Biochemist: How does a nanobody grip a surface where charged side chains lie beside nonpolar ones and stretches of exposed backbone? That is the problem posed by this NlpC/P60 domain-containing protein from Alphaproteobacteria.

The target sequence is MSHWSARYVGIPFADHGRDQMGCDCYGLVRLVYRHECGILLPDYQGYGSAEEHAEIAALISGAAAGPDWMPCPGDRPFDLVVFRRGRLATHVGVVVAPGVMLHMVEEDCAKVERIAGPWASRCIGSWRHRELAAS

The starting nanobody is DVQLVESGGGLVQPGGSLRLSCAASGDIGTPPRMGWYRQAPGKQRELVATILKFGNANYADSVKGRFTISRDNAKNTVYLQMNSLRPEDTAVYYCNAILIISPDALGNYWGQGTLVTVSS

Structural biologist: It has to cover the nonpolar parts while leaving polar groups with partners. All the structures and outcomes here are computed predictions, with no experimental test behind them. Numbering runs sequentially along each chain, without an antibody scheme, and each candidate is compared with the working design, the best so far.

Biochemist: Take Leu52Glu. The binder's Leu52, in CDR2, packs against the target's Cys37, Phe78 and Leu132.

Structural biologist: That mutation is predicted to be deleterious, and the model cannot place the binder reliably. Those neighbours form a nonpolar patch, where a carboxylate would probably lose its water without finding a partner.

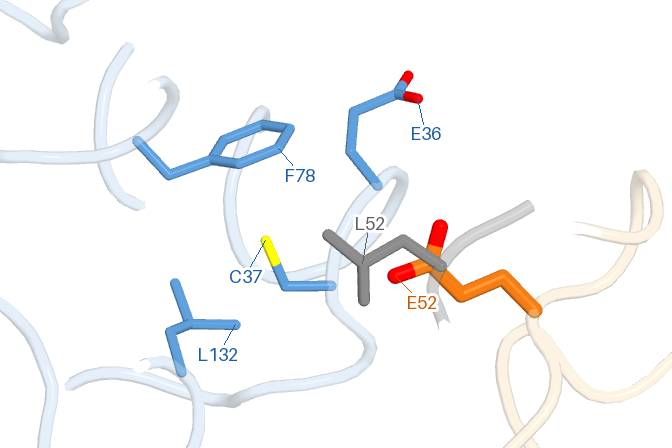
Leu52Glu beside target Cys37, Phe78 and Leu132, with the old side chain gray, the new one orange and the target's residues blue. Here and below, any dashes link polar atoms that lie close in one sampled model; only those that persist from model to model count as bonds in the text.

Biochemist: What about Phe54Met? This CDR2 phenylalanine rests on the target's Trp4.

Structural biologist: The swap is predicted to be neutral, so the working design stands. Methionine also lies against Trp4, suggesting that the contact does not need an aromatic ring.

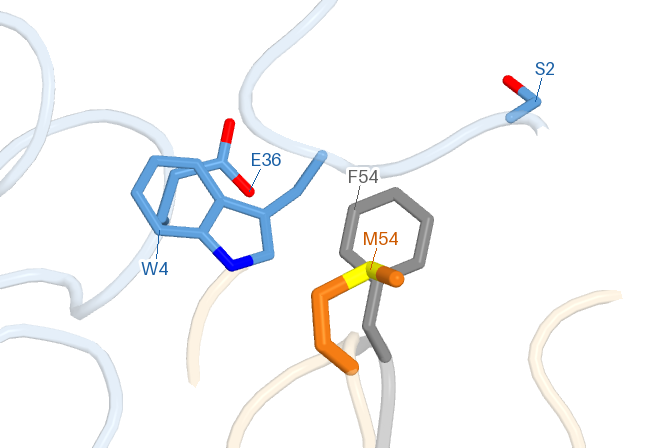
Phe54Met with target Ser2, Trp4 and Glu36.

Biochemist: Now Leu52Lys, Ser102Tyr and Leu106Phe together. Leu52 covers that nonpolar patch. In CDR3, Ser102 grazes the target's Arg34, and Leu106 lies against its Gly38, Ile39 and Leu40.

Structural biologist: The combination is predicted to be deleterious, with no dependable binding geometry. Lysine may face the same burial problem as glutamate, but either new ring could also crowd the interface.

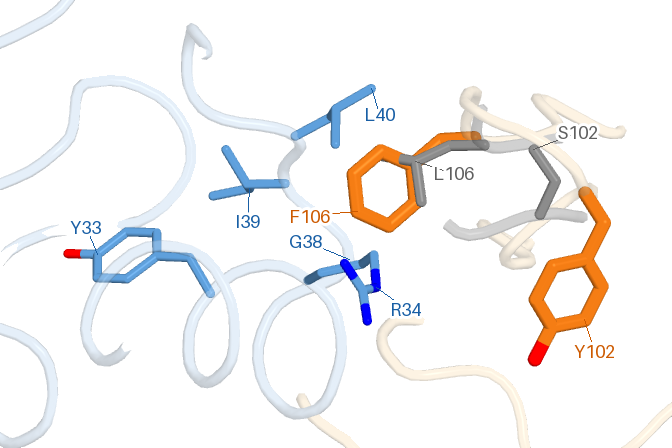
Leu106Phe and Ser102Tyr overlaid on the earlier pose, near target Arg34, Gly38, Ile39 and Leu40.

Biochemist: And Tyr59Thr? That CDR2 tyrosine just brushes Ala134 and Ser135 at the end of the target chain.

Structural biologist: A neutral result is predicted, and the mutation is not kept. Threonine still grazes Ala134, so the ring seems to contribute little.

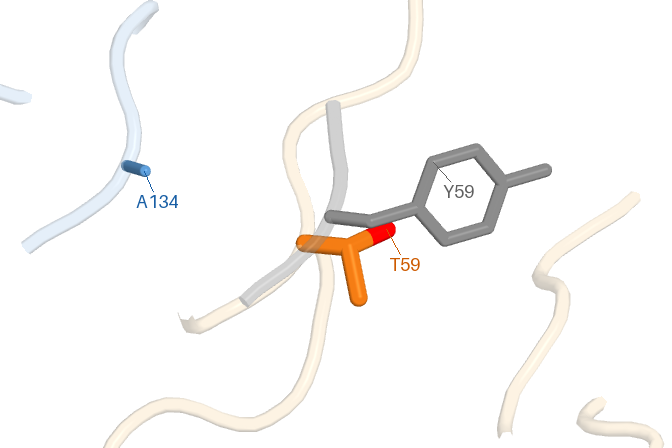
Tyr59Thr next to target Ala134.

Biochemist: How does Pro103Leu with Leu106Met fare? In CDR3, the backbone of Pro103 hydrogen-bonds to the target's Arg34, while Leu106 covers target residues 38 to 40.

Structural biologist: This pair is predicted to be deleterious, leaving the binder's position uncertain. Leucine may suit the polar surroundings of Arg34 poorly, or flexible methionine may pack less snugly. The effects cannot be separated.

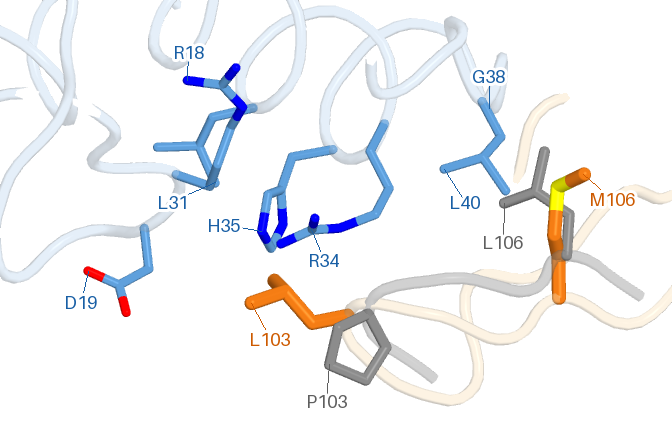
Leu106Met and Pro103Leu overlaid on the earlier pose, near target Asp19, Arg34, Gly38 and Leu40.

Biochemist: Consider Tyr59Pro with Ala105Gly. Tyr59 skims the target's tail, and Ala105 in CDR3 skims its Leu40.

Structural biologist: Together they are predicted to be deleterious, and no convincing complex emerges. Such light contacts do not explain it. Backbone effects might, since proline removes an amide hydrogen and glycine loosens a loop.

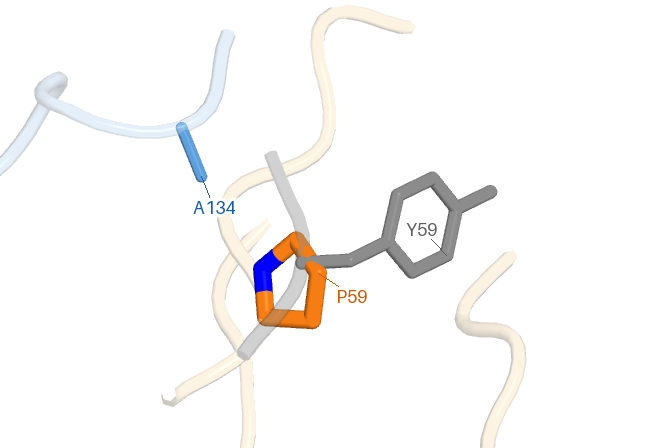
Tyr59Pro next to target Ala134.

Biochemist: Next come Pro32Thr, Asn56Lys and Leu106Val. Pro32, in CDR1, sits on the target's Gly38. Asn56, in CDR2, lightly touches its Pro77 and Phe78, and Leu106 covers its residues 38 to 40.

Structural biologist: The prediction is deleterious, without a settled pose. Losing the proline ring, putting a charge beside nonpolar residues or shortening the leucine could each be responsible.

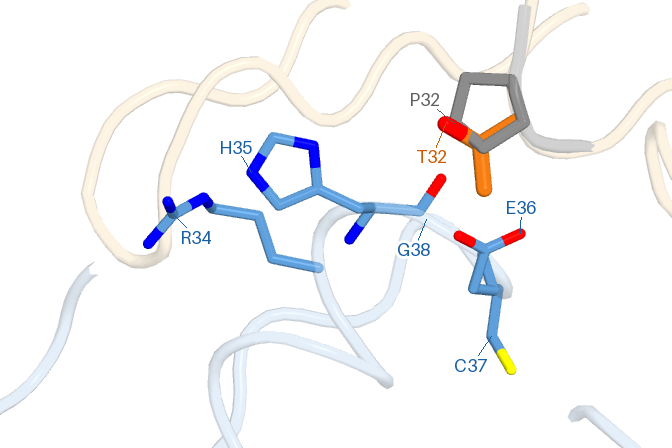
Pro32Thr overlaid on the earlier pose, beside target residues Arg34 to Gly38.

Biochemist: What of Pro32His with Lys53Asn? Pro32 meets target Gly38. Lys53, in CDR2, packs and forms a salt bridge with the target's Glu36 and hydrogen-bonds to its His35 backbone, though it lies near the like charge of its Arg7.

Structural biologist: This candidate is predicted to be deleterious, and its placement is unreliable. Asparagine cannot make the salt bridge, and histidine may fit poorly against the target's backbone. Either could matter.

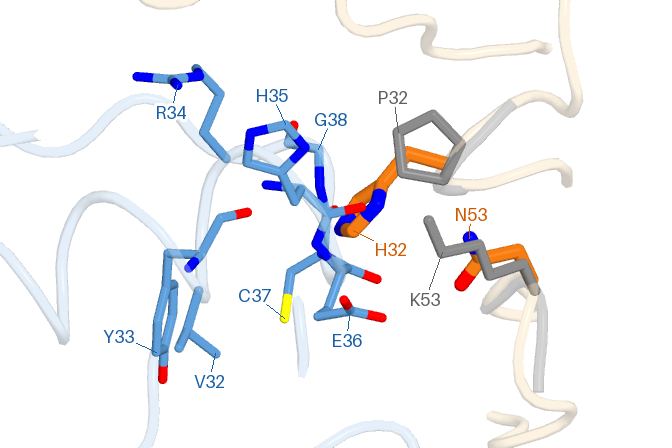
Pro32His and Lys53Asn overlaid on the earlier pose, near target His35, Glu36, Cys37 and Gly38.

Biochemist: And Pro32Leu alone, at that same contact with target Gly38?

Structural biologist: By itself it is predicted to be deleterious, with no trustworthy pose. Glycine has no side chain, so a compact ring can approach closely. Every candidate replacing Pro32 has lost ground, which suggests that its shape or rigidity matters more than hydrophobicity alone.

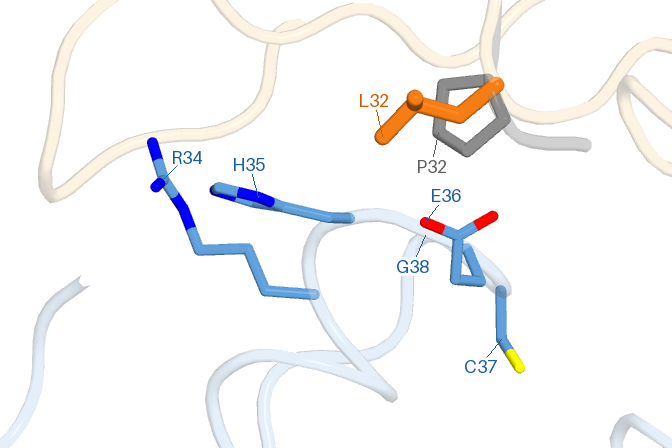
Pro32Leu beside target residues Arg34 to Gly38.

Biochemist: Then there is Pro103Trp, where proline makes the backbone hydrogen bond to target Arg34.

Structural biologist: Tryptophan is predicted to be deleterious, and the model finds no clear docking arrangement. A broad, rigid, largely nonpolar ring is probably a poor match for this charged area.

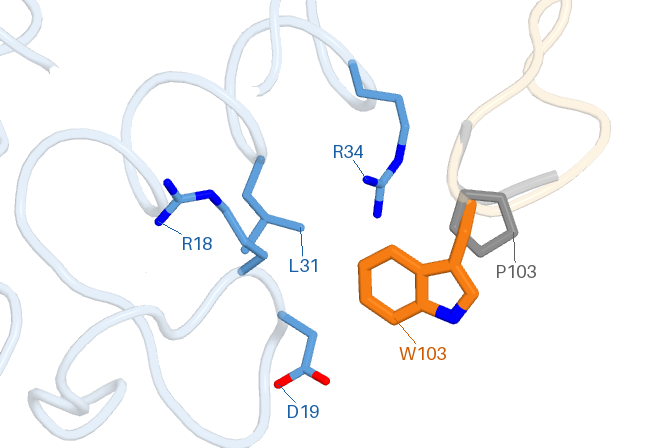
Pro103Trp overlaid on the earlier pose, near target Arg18, Asp19, Leu31 and Arg34.

Biochemist: How about Thr50Ser, Leu52Asp and Ile98Leu? Thr50 in CDR2 has no steady target contact, Leu52 covers the nonpolar patch, and Ile98 in CDR3 rests on target Gly38.

Structural biologist: The set is predicted to be deleterious, and the complex is poorly defined. Aspartate is the likeliest cause, given the result for glutamate at 52, though the other mutations may contribute. The starting sequence remains the working design.

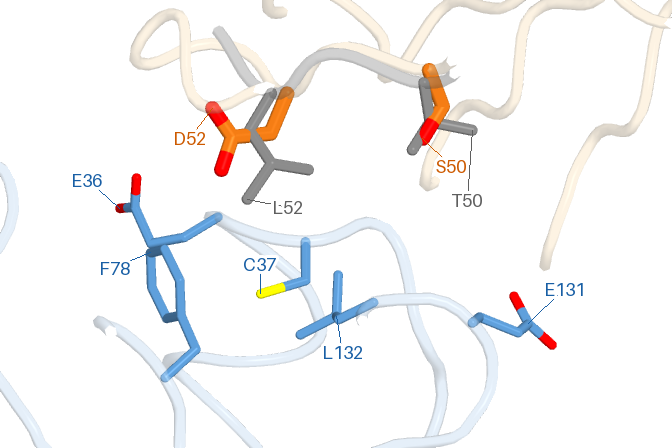
Leu52Asp and Thr50Ser overlaid on the earlier pose, near target Cys37, Phe78, Glu131 and Leu132.

Biochemist: Take Thr30Ile with Pro103Arg. The binder's Thr30, in CDR1, makes no regular contact with the target, and Pro103 has its backbone bond to target Arg34.

Structural biologist: The pair is predicted to be beneficial and becomes the working design. Arg103 keeps the backbone bond and adds packing against Arg34, while Ile30 still has no steady partner. A long, flexible side chain with a charged tip may suit this polar surface, although neither mutation is seen alone.

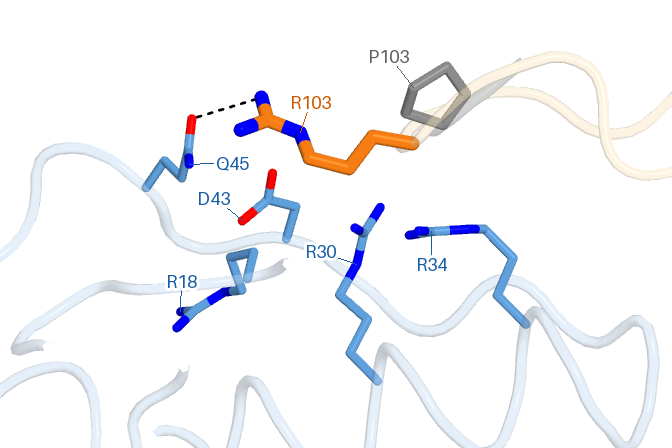
Pro103Arg among target Arg18, Arg30, Arg34, Asp43 and Gln45.

Biochemist: Now Asn56Ile, Ala57Pro and Ile100Val. In this working design, Asn56 and Ala57 of CDR2 lack steady target contacts, and Ile100 of CDR3 packs against the target's Arg34 and His35.

Structural biologist: These are predicted to be beneficial, and all are carried forward. Ile56 settles on the target's Pro77 and Phe78, Val100 keeps the isoleucine's partners, and Pro57 makes no lasting contact. The binder's Pro32 also reaches target Glu36, and its Asn58 gains hydrogen bonds to the backbone of target Ala133 and Ala134. Added nonpolar coverage and a stiffer CDR2 are plausible reasons, but the credit belongs to the group.

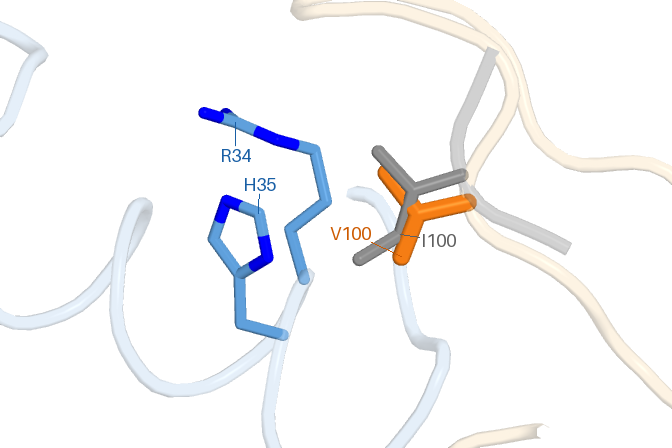
Ile100Val against target Arg34 and His35.

Biochemist: What does Arg103Trp do? Arg103 now makes backbone hydrogen bonds to the target's Arg30 and Arg34 and a salt bridge with its Asp43, despite lying near Arg30's positive charge.

Structural biologist: It is predicted to be strongly deleterious, so arginine stays. Tryptophan retains both backbone bonds but loses the salt bridge. That points to the side chain, whose ability to pair with an acid apparently outweighs the nearby repulsion.

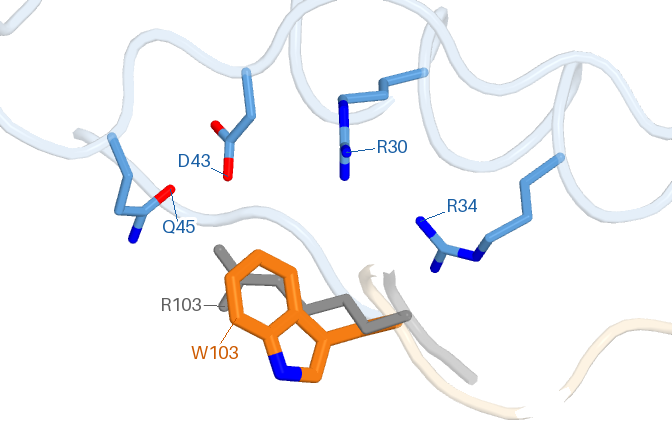
Arg103Trp with target Arg30, Arg34, Asp43 and Gln45.

Biochemist: And its neighbour, Asp104Asn? The aspartate forms a salt bridge with the target's Arg30 but sits close to its Asp43.

Structural biologist: That one is predicted to be neutral and is not adopted. Asparagine hydrogen-bonds to Arg30 instead. Giving up the charge removes both an attraction and a repulsion, which may roughly cancel.

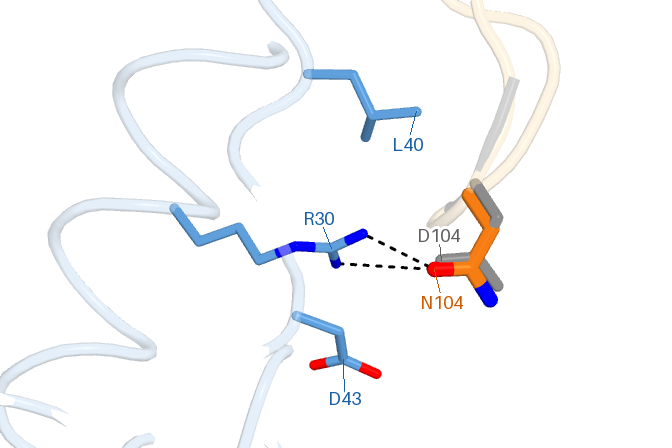
Asp104Asn near target Arg30, Leu40 and Asp43.

Biochemist: What about Phe54Ser, at the contact with target Trp4?

Structural biologist: Serine is predicted to be beneficial and joins the working design. It still touches Trp4. The binder's Pro32 gains packing on target His35, while its Lys53 loses packing on target Glu36 but keeps the salt bridge. The contacts do not clearly explain the gain. Perhaps a side chain smaller than phenylalanine or methionine lets the loops settle better.

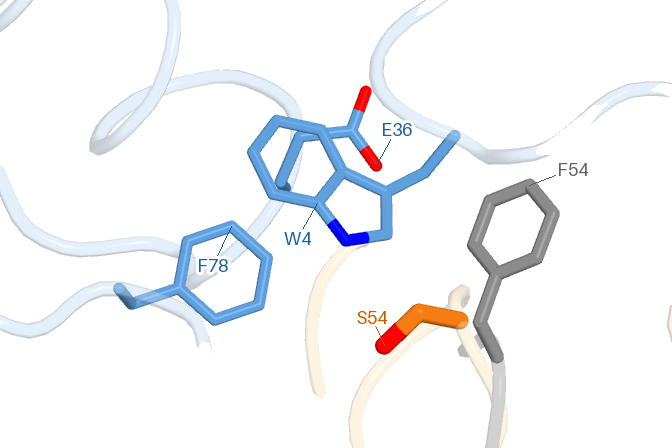
Phe54Ser with target Trp4, Glu36 and Phe78.

Biochemist: Consider Ser54Arg with Asp104Pro. Ser54 touches target Trp4, and Asp104 pairs with target Arg30, near Asp43.

Structural biologist: A strongly deleterious effect is predicted, with no credible pose, so both are dropped. Arginine brings bulk and charge beside the binder's Lys53. Proline restricts the CDR3 backbone and, unlike asparagine, has no side-chain group to bond with Arg30. Either or both may be at fault.

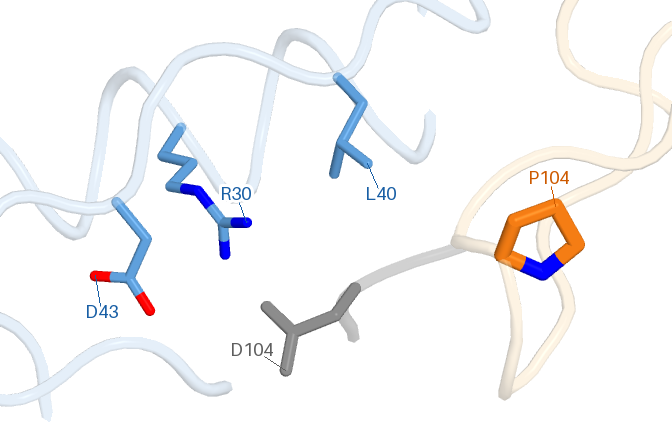
Asp104Pro overlaid on the earlier pose, near target Arg30, Leu40 and Asp43.

Biochemist: Which design comes out best overall?

Structural biologist: The one carrying Thr30Ile, Phe54Ser, Asn56Ile, Ala57Pro, Ile100Val and Pro103Arg. It is predicted to be far better than the start, though its modelled interface is only moderately certain.

Its sequence is DVQLVESGGGLVQPGGSLRLSCAASGDIGIPPRMGWYRQAPGKQRELVATILKSGIPNYADSVKGRFTISRDNAKNTVYLQMNSLRPEDTAVYYCNAILVISRDALGNYWGQGTLVTVSS

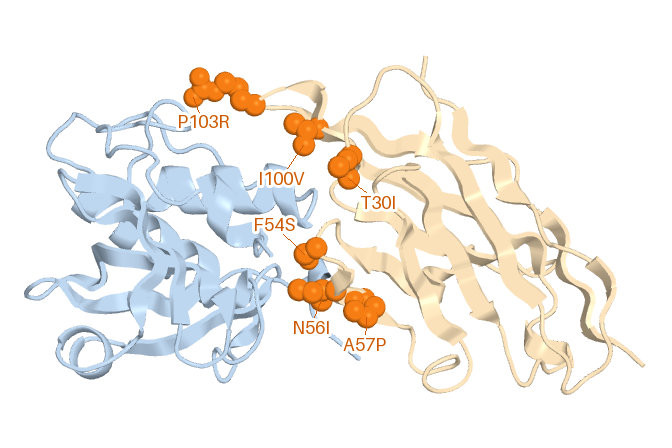
The whole final complex, with the target pale blue, the binder pale orange and the side chains that differ from the start as orange spheres.

Biochemist: So what does this target want from a binder?

Structural biologist: The predictions favor a nonpolar centre with matched polar groups around it. On the binder, Leu52 and Ile56 cover the target's patch around Phe78, while compact Pro32, with Ile98, Val100 and Leu106, lines the target's stretch from Arg34 to Leu40. Small Ser54 is preferred beside target Trp4.

Around that centre, the binder's Arg33 pairs with target Glu131 and its Lys53 with target Glu36, while its Asn58 bonds to the target's tail. Position 103 favors arginine, whose salt bridge is with target Asp19 in the final model, having been with Asp43 earlier. Position 104 accepts aspartate or asparagine facing target Arg30.

The predictions argue against charge at 52, replacing Pro32, and tryptophan at 103. Replacing Leu106 or Lys53, or putting proline at 59 or 104, also looks risky, although those mutations appear only in combinations.